User: What surface of the target does the binder cover?

Advisor: The target is a cyclic nucleotide-binding protein from Zavarzinia, possibly just one domain of it. The modelled site spans several helices and neighboring loops and strands. All structures and binding changes here are computed, and none is confirmed by measurement.

User: The target sequence is: MSLSEDAATLAGVPLFQGVDPARLKLIAFAAERQTVPAGTLLVRQGEAGDAVYVVLSGEASALVDAADGSTIRVGGVPAGTLFGEVALLADVPRTATVKADTEVAVLRLDADLFFDLVQEFPGVGIAVMRELARRLDRSTALLRDRR

The starting minibinder is: MSRAEINALFRQPLVESLEEAIEVFRARGDLSPAGARFLRELEKLRDYVRDLIELAGNPDDPRYQERRRQVVDAYNALEEIVLSYQ

The two are predicted to dock like this:
């Protein structure tokens, strides 16, 4: 896997929209590439956030432990997906566990790298807020319609 | 810009979005039990994020640490309610 291929994956992530290709290569170079087997927990709900991740290949699931002790799959985490950013941006514990369903390759951006990028590209924070707003609007409409 | 300043820039628009969602549900007046629970969790989440904004100047305050966890709990409760309607 080349730096150019990793940078192309980053270009597809909404948070990095508008970041030039040369900068994406620098980000991919500064990040840590990890490959983990199926079943690995990449992040665990309730732990401190120290990094964000971009999935380069494979598939993962986001899981939440419900109050009744059951585990709920709240979404898929396919290639091209950024995860772990909420814990850093909101300064809260990990909101979900991310588990590899297959072998998964990720780019890991530690907190220093991530906050340097947010400072350099203020649009990153705006993109997260827009996505959260869209999720809230959709959830509100679904529950309002279903009563 | 510091991490604390970035955190503040993230939290304020989140509060505003939560307030908009809360008003949508309050305007209905005829909520099901699930809708009512969703509204209560929205209100909790909004209040906890507001508390994080106020307490961010002293993150060692035990209330700051408690609110950090409560935000996650409220967010996950919202997701649980939505998924139960699929």
């Amino acid at each position: 896997m080349s730096l150019s291929e990793d940078a192309a994956t980053l270009a597809g992530v909404p948070l990095f929209q508008g970041v030039d290709p040369a900068r994406l290569k620098l980000i991919a170079f500064a990040a840590e590439r990890q490959t983990v087997p199926a079943g690995t927990l990449l992040v665990r709900q309730g732990e401190a956030g120290d990094a964000v991740y971009v999935v380069l290949s494979g598939e993962a699931s986001a899981l939440v432990d419900a109050a009744d002790g059951s585990t709920i799959r709240v979404g898929g985490v396919p290639a091209g997906t950024l995860f772990g950013e909420v814990a850093l941006l909101a300064d809260v514990p990990r909101t979900a566990t991310v588990k590899a369903d297959t072998e998964v390759a990720v780019l890991r951006l530690d907190a220093d790298l991530f906050f340097d990028l947010v400072q350099e590209f203020p649009g990153v924070g705006i993109a997260v807020m827009r996505e959260l707003a869209r999720r809230l609007d959709r959830s509100t409409a679904l529950l309002r319609d279903r009563r | 810009m510091s991490r604390a300043e970035i955190n503040a820039l993230f939290r304020q628009p989140l509060v505003e979005s939560l307030e908009e969602a809360i008003e949508v549900f309050r305007a209905r007046g005829d909520l099901s039990p699930a809708g009512a629970r969703f509204l209560r969790e929205l209100e909790k989440l909004r209040d906890y994020v507001r508390d994080l904004i106020e307490l961010a100047g002293n993150p060692d305050d035990p209330r700051y640490q408690e609110r950090r966890r409560q935000v996650v709990d409220a967010y996950n409760a919202l997701e649980e309610i939505v998924l139960s309607y699929q």

The first candidate swaps binder methionine 1 to leucine, isoleucine 6 to valine and phenylalanine 10 to glutamine. The start has no reliable placement, so their contacts are unknown. Does this reduce binding?

Advisor: Yes, predicted binding falls. The candidate has no reliable placement either, so contacts cannot explain why.

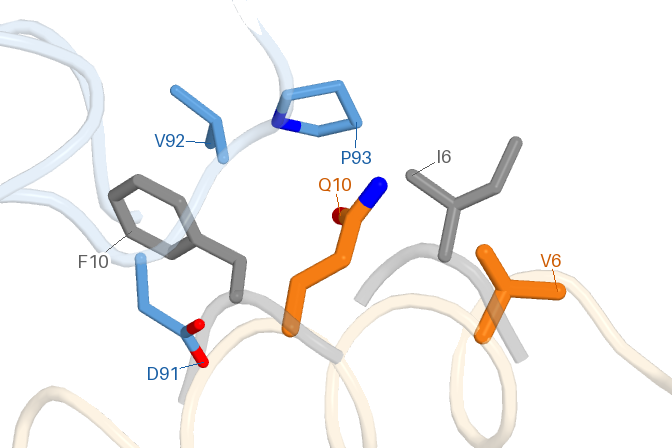
Phenylalanine 10 to glutamine and isoleucine 6 to valine near target Asp91, Val92 and Pro93, with the old binder overlaid on the new pose (old side chains gray, new orange, target blue). Only one of the repeated predictions is pictured each time, with dashes for its possible hydrogen bonds; the text goes by what most predictions agree on, which may be fewer bonds.

User: Does swapping arginine 3 to lysine and arginine 68 to tyrosine, again with unknown contacts, outperform the start?

Advisor: No, it is predicted to underperform. Its position remains too uncertain to suggest a reason.

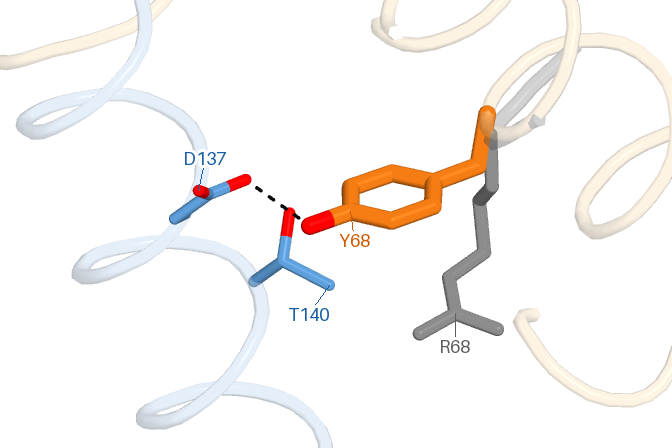
Arginine 68 to tyrosine near target Asp137 and Thr140, with the old binder overlaid on the new pose.

User: Consider asparagine 7 to glutamine and glutamate 79 to arginine, also without known contacts. Do they raise, lower or preserve binding?

Advisor: They raise predicted binding greatly, making this the best design so far. In the first helix, Gln7 hydrogen-bonds to the target's Leu88 backbone and rests against its Leu89 and Phe115. In the third, Arg79 meets target Val74. Glutamine's extra reach may help, though neither swap is isolated.

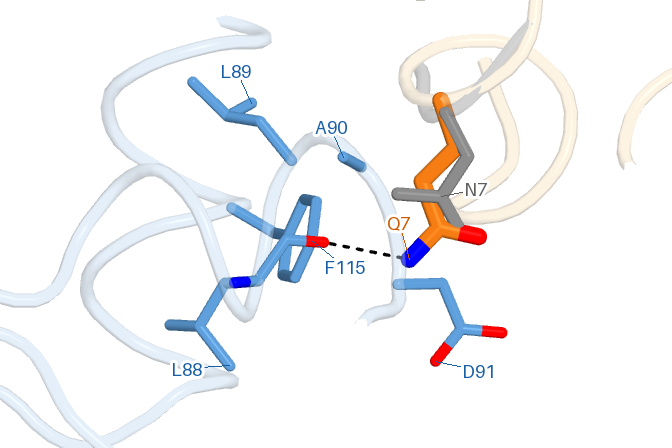
Asparagine 7 to glutamine beside target Leu88, Leu89 and Phe115.

User: Next come arginine 11 to lysine and leucine 14 to phenylalanine. Arg11 bonds to the target's Ala90 backbone and salt-bridges its Asp91, while Leu14 grazes its Met129. Is binding reduced?

Advisor: Yes, sharply in the prediction, and the placement becomes uncertain. The contacts do not reveal which swap matters.

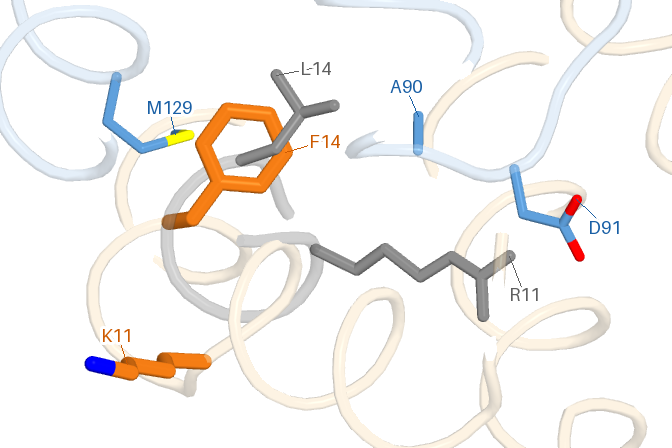
Arginine 11 to lysine and leucine 14 to phenylalanine, overlaid on the earlier pose near target Ala90, Asp91 and Met129.

User: What about leucine 18 to proline, arginine 28 to lysine and arginine 69 to valine? Leu18 touches target Leu136, Arg28 bonds to target Arg144's backbone, and Arg69 brushes target Pro93. Does this outperform the best design so far?

Advisor: No, it is predicted to underperform badly, with no dependable pose. Proline lacks the backbone hydrogen a helix needs, so it may disrupt the first helix.

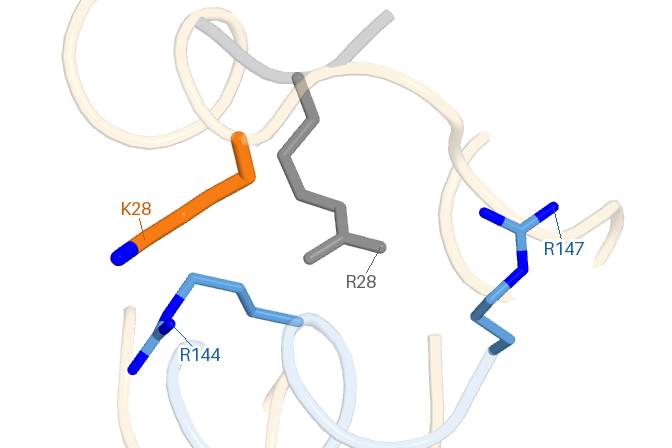
Arginine 28 to lysine, overlaid on the earlier pose near target Arg144 and Arg147.

User: Consider serine 32 to aspartate and asparagine 76 to serine. Ser32, in a loop, touches target Arg147; Asn76 meets target Val64 and bonds to the Thr95 backbone. What happens to binding?

Advisor: Predicted binding drops steeply. Asp32 only skims the target's Arg146 and Arg147, and Ser76 trades the old contacts for a hydrogen bond to its Gln45. Looser contact at both places may contribute in this setting.

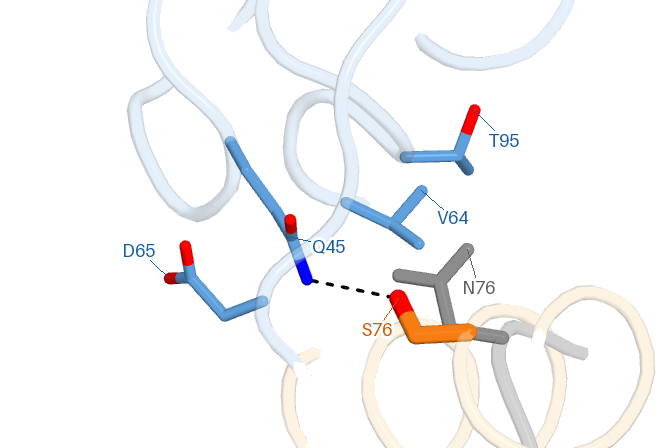
Asparagine 76 to serine beside target Gln45, Val64 and Thr95.

User: Do arginine 11 to valine and valine 24 to arginine reduce binding? Arg11 holds target Ala90 and Asp91, and Val24 lies against target Thr140.

Advisor: Yes, the predicted loss is large and no clear pose remains. Valine is short and branched for a helix position reaching toward the target, but bulky Arg24 could equally be responsible.

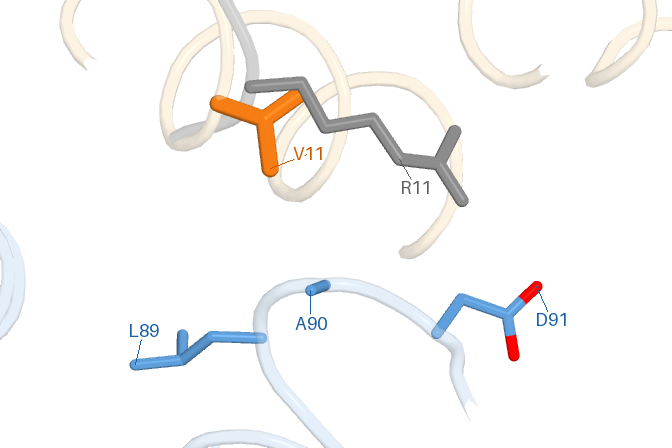
Arginine 11 to valine near target Leu89, Ala90 and Asp91.

User: Now leucine 14 to phenylalanine comes with alanine 21 to lysine. Leu14 grazes target Met129, and Ala21 touches target Leu136. Does this candidate outperform?

Advisor: Yes, it is predicted to, and becomes the best design so far. Phe14 lies against the target's Leu132 and Ala133, while Lys21 keeps the Leu136 contact and salt-bridges its Asp137. Binder Tyr75 also shifts onto target Leu132 and Leu136. A larger ring and a complementary charge plausibly suit this mostly oily helix with an acidic edge.

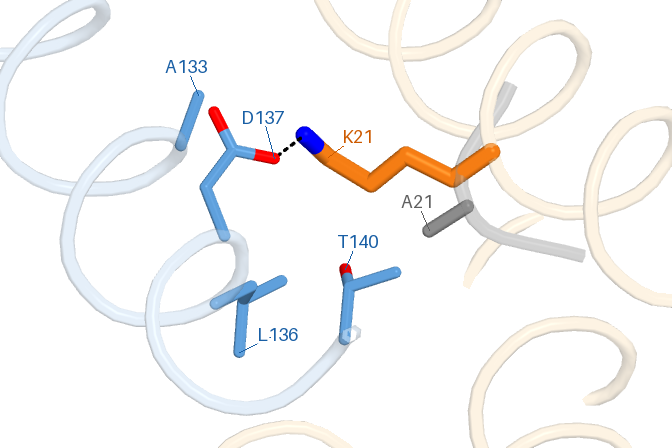
Alanine 21 to lysine beside target Leu136 and Asp137.

User: Consider arginine 69 to valine, tyrosine 75 to isoleucine and valine 82 to alanine. Arg69 brushes target Pro93, Tyr75 bonds to target Leu132's backbone and covers Leu136, and Val82 touches target Ser139. Where does binding go?

Advisor: Far lower, by prediction. Val69 and Ala82 keep their predecessors' contacts, but Ile75 makes no lasting one. Losing tyrosine's reach and hydroxyl is a likely cause, although Val69 has now appeared in two poor candidates.

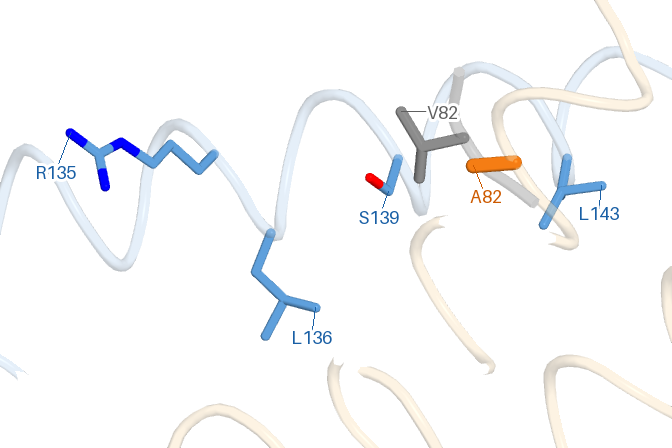
Valine 82 to alanine beside target Ser139 and Leu143.

User: Do valine 72 to serine and serine 84 to arginine reduce binding? Val72 sits against target Val92, Pro93 and Thr95; Ser84 has no regular partner.

Advisor: No, predicted binding holds, and the swaps are not kept. Ser72 retains only target Val92, and Arg84 finds no partner, so valine's fuller contact seems dispensable.

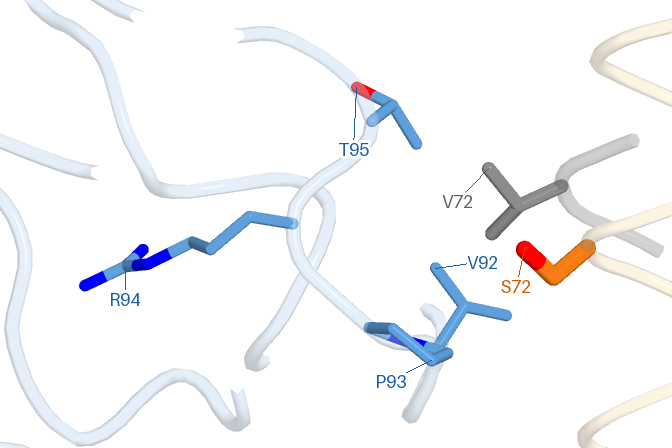
Valine 72 to serine beside target Val92, Pro93 and Thr95.

User: Take phenylalanine 10 to alanine and tyrosine 64 to glutamate. Phe10 nestles among target Leu89, Val118, Gly125, Ile126 and Met129, and Tyr64 hydrogen-bonds to target Asp91. Does this outperform?

Advisor: No, it is predicted to fall far behind, without a settled pose. Alanine probably leaves a hydrophobic hollow empty, and glutamate may repel the aspartate.

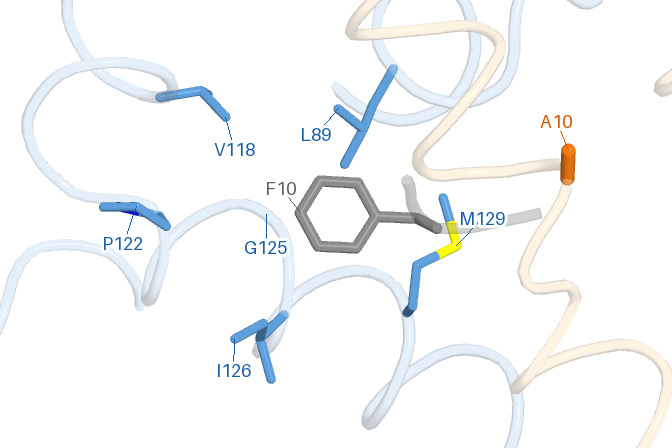
Phenylalanine 10 to alanine, overlaid on the earlier pose near target Leu89, Val118 and Met129.

User: Consider alanine 34 to glutamate and asparagine 76 to lysine. Ala34, in the second helix, skims target Leu143, and Asn76 contacts target Val64 and Thr95. How does binding respond?

Advisor: Predicted binding falls heavily, and the pose is lost. Both swaps put longer, charged side chains beside nonpolar target residues, where they may not fit.

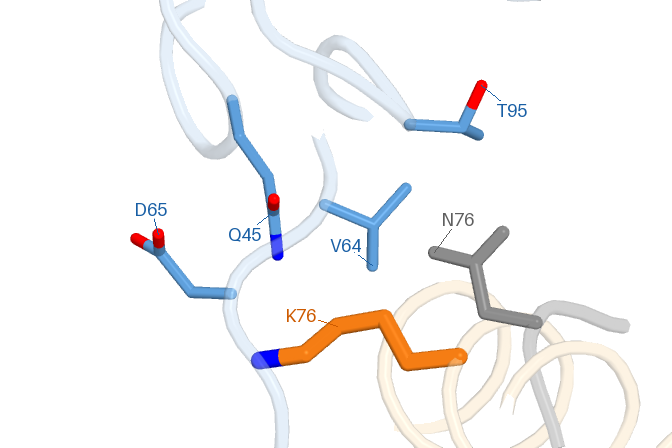
Asparagine 76 to lysine near target Gln45, Val64 and Thr95.

User: Do lysine 21 to serine and valine 72 to alanine reduce binding? Lys21 salt-bridges target Asp137, and Val72 covers target Val92, Pro93 and Thr95.

Advisor: Yes, greatly in the model. Ser21 exchanges the salt bridge for a hydrogen bond to target Thr140, and Ala72 hardly reaches the loop. Unlike serine, alanine has no hydroxyl to compensate for its small size, which may matter.

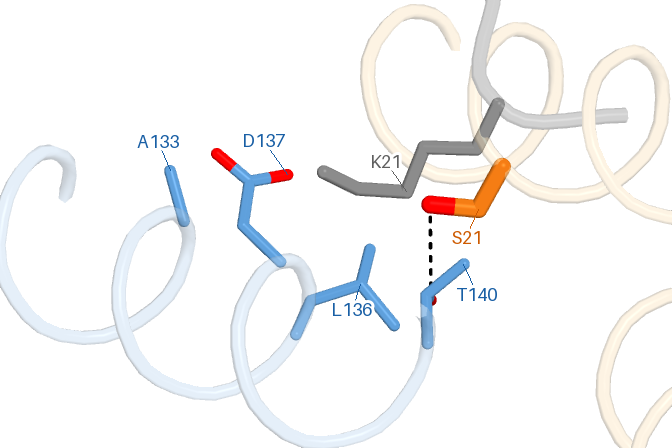
Lysine 21 to serine beside target Leu136, Asp137 and Thr140.

User: Next are isoleucine 6 to serine, serine 17 to phenylalanine and leucine 45 to tryptophan. Ile6 rests against target Phe115 and Gln119, while Ser17 and Leu45 graze target Ala133 and Leu136, respectively. Does this outperform?

Advisor: No, it is predicted to do much worse and cannot be placed reliably. Serine gives up a nonpolar contact, and the big rings may crowd the interface or the binder's core.

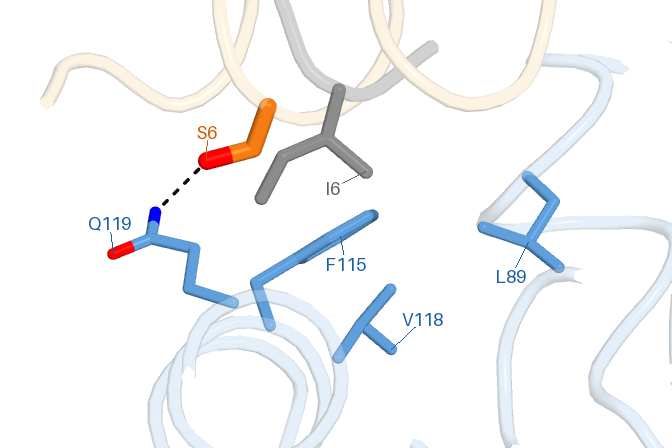
Isoleucine 6 to serine near target Phe115, Val118 and Gln119.

User: Consider proline 13 to alanine, serine 17 to glutamate and serine 32 to aspartate. Pro13 has no stable contact, Ser17 grazes target Ala133, and Ser32 now skims target Leu143 and Asp145. Is binding raised, lowered or preserved?

Advisor: Raised, the prediction says, so this is now the best design so far. Ala13 and Glu17 both reach the target's Met129, and Glu17 also meets its Ala133. Asp32 has no persistent partner. Removing proline may regularize the first helix, though the swaps share the credit.

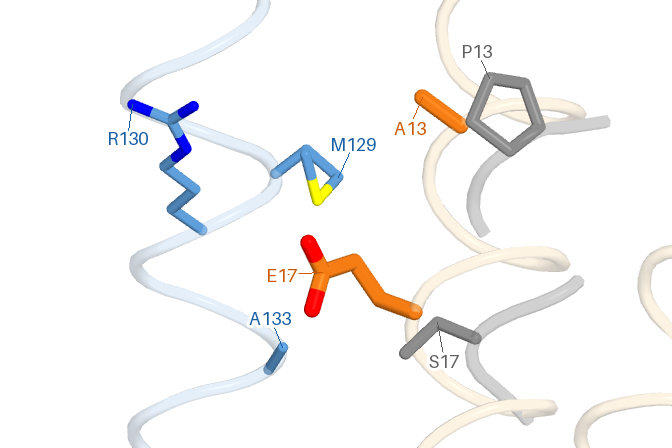
Serine 17 to glutamate and proline 13 to alanine beside target Met129 and Ala133.

User: Do arginine 11 to lysine, asparagine 76 to serine and tyrosine 85 to alanine reduce binding? Arg11 holds target Ala90 and Asp91, Asn76 meets target Val64 and Thr95, and Tyr85 touches target Ala141 and Leu142.

Advisor: No, they increase predicted binding, and all are carried forward. Lys11 loses the salt bridge but touches target Ala90. Ser76 keeps the old contacts and adds a hydrogen bond to target Gln45. Ala85 bonds through its backbone to target Arg146, perhaps because the smaller residue allows a closer approach. Lys11 and Ser76 each appeared in a poor candidate earlier, so their effects seem to depend on context.

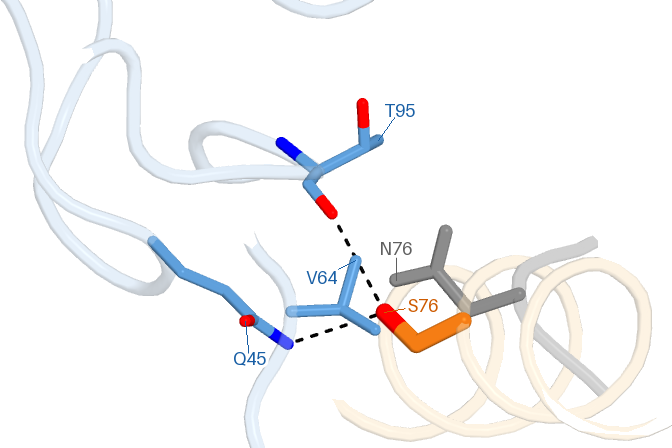
Asparagine 76 to serine beside target Gln45, Val64 and Thr95.

User: What of methionine 1 to proline, lysine 21 to serine and arginine 28 to alanine? Met1's backbone bonds to target Gln119, Lys21 pairs with target Asp137, and Arg28 bonds to target Arg144. Does this outperform?

Advisor: No, they are predicted to perform alike, so nothing is kept. Pro1 retains the backbone bond, Ser21 bonds to target Thr140, and Ala28 still touches target Arg144. The salt bridge appears replaceable here.

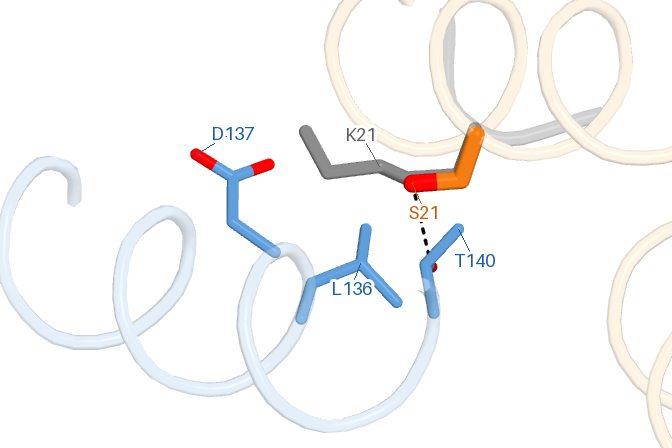
Lysine 21 to serine beside target Leu136, Asp137 and Thr140.

User: Consider arginine 68 to glutamine and valine 72 to serine. Arg68 salt-bridges target Asp91 and bonds to its backbone; Val72 touches target Gln45, Pro93 and Thr95. What happens to binding?

Advisor: Predicted binding is preserved, and the best design so far stands. Gln68 still hydrogen-bonds to target Asp91, and Ser72 bonds to the backbone of target Pro93 and Arg94. These bonds probably offset the lost charge and packing.

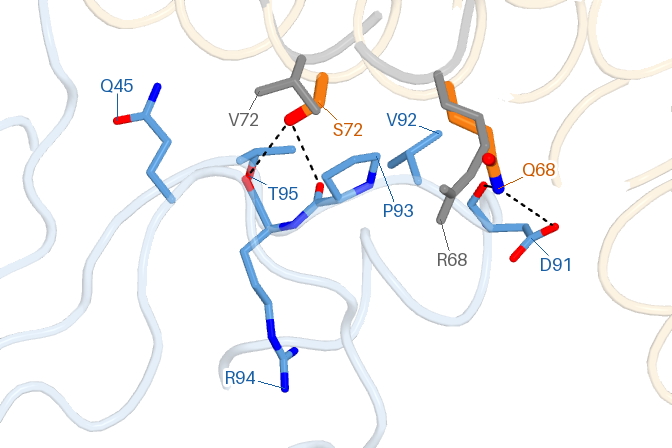
Valine 72 to serine and arginine 68 to glutamine beside target Asp91, Pro93 and Arg94.

User: Do valine 72 to serine and valine 82 to alanine reduce binding? Val72 touches that same target loop, and Val82 meets target Ser139.

Advisor: No, predicted binding holds, and neither is adopted. Ser72 again bonds to the loop's backbone, and Ala82 touches target Ser139 and Leu143. This tolerance suggests that the earlier loss with Ala82 owed more to Ile75 or Val69.

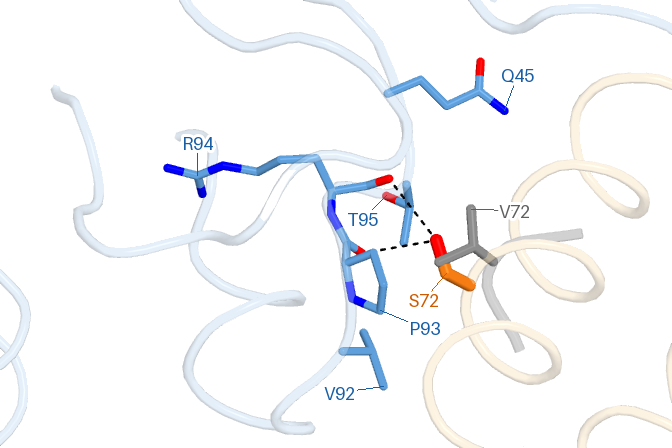
Valine 72 to serine beside target Val92, Pro93 and Arg94.

User: Which design is best overall?

Advisor: The one carrying Gln7, Lys11, Ala13, Phe14, Glu17, Lys21, Asp32, Ser76, Arg79 and Ala85. It is predicted to bind far better than the start, with a confidently modelled interface in which Asp32 salt-bridges target Arg146.

Its sequence is: MSRAEIQALFKQAFVEELEEKIEVFRARGDLDPAGARFLRELEKLRDYVRDLIELAGNPDDPRYQERRRQVVDAYSALREIVLSAQ

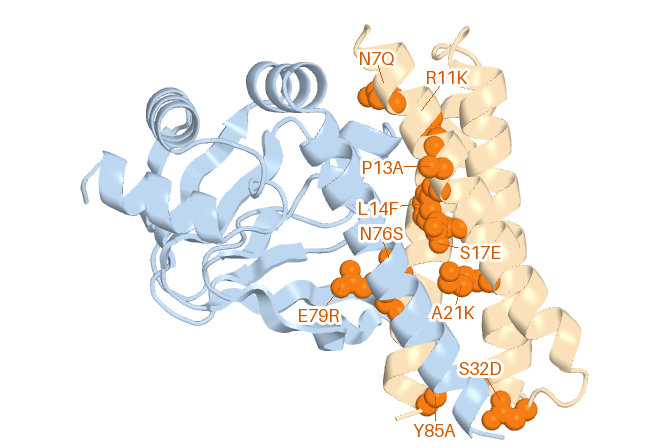
The final complex, with the target pale blue, the binder pale orange and side chains that differ from the start as orange spheres.

User: What does this target want from a binder?

Advisor: The predictions favor a first helix with nonpolar Ile6, Phe10, Phe14 and Leu18 covering the target's Phe115, Leu89, Met129, Leu132 and Leu136. Gln7 supplies a bond to the target's backbone, and position 21 takes lysine for target Asp137 or, in some settings, serine for target Thr140.

On the third helix, they favor hydrogen-bond donors at 64 and 68 facing target Asp91, valine or serine at 72, tyrosine at 75, a small polar residue at 76, and Arg79 against target Val74.

They disfavor proline within the first helix, shrinking Ile6, Phe10 or Tyr75, an acid facing target Asp91, and long charged residues at 34 or 76. Since every candidate combines swaps, these preferences remain inferences.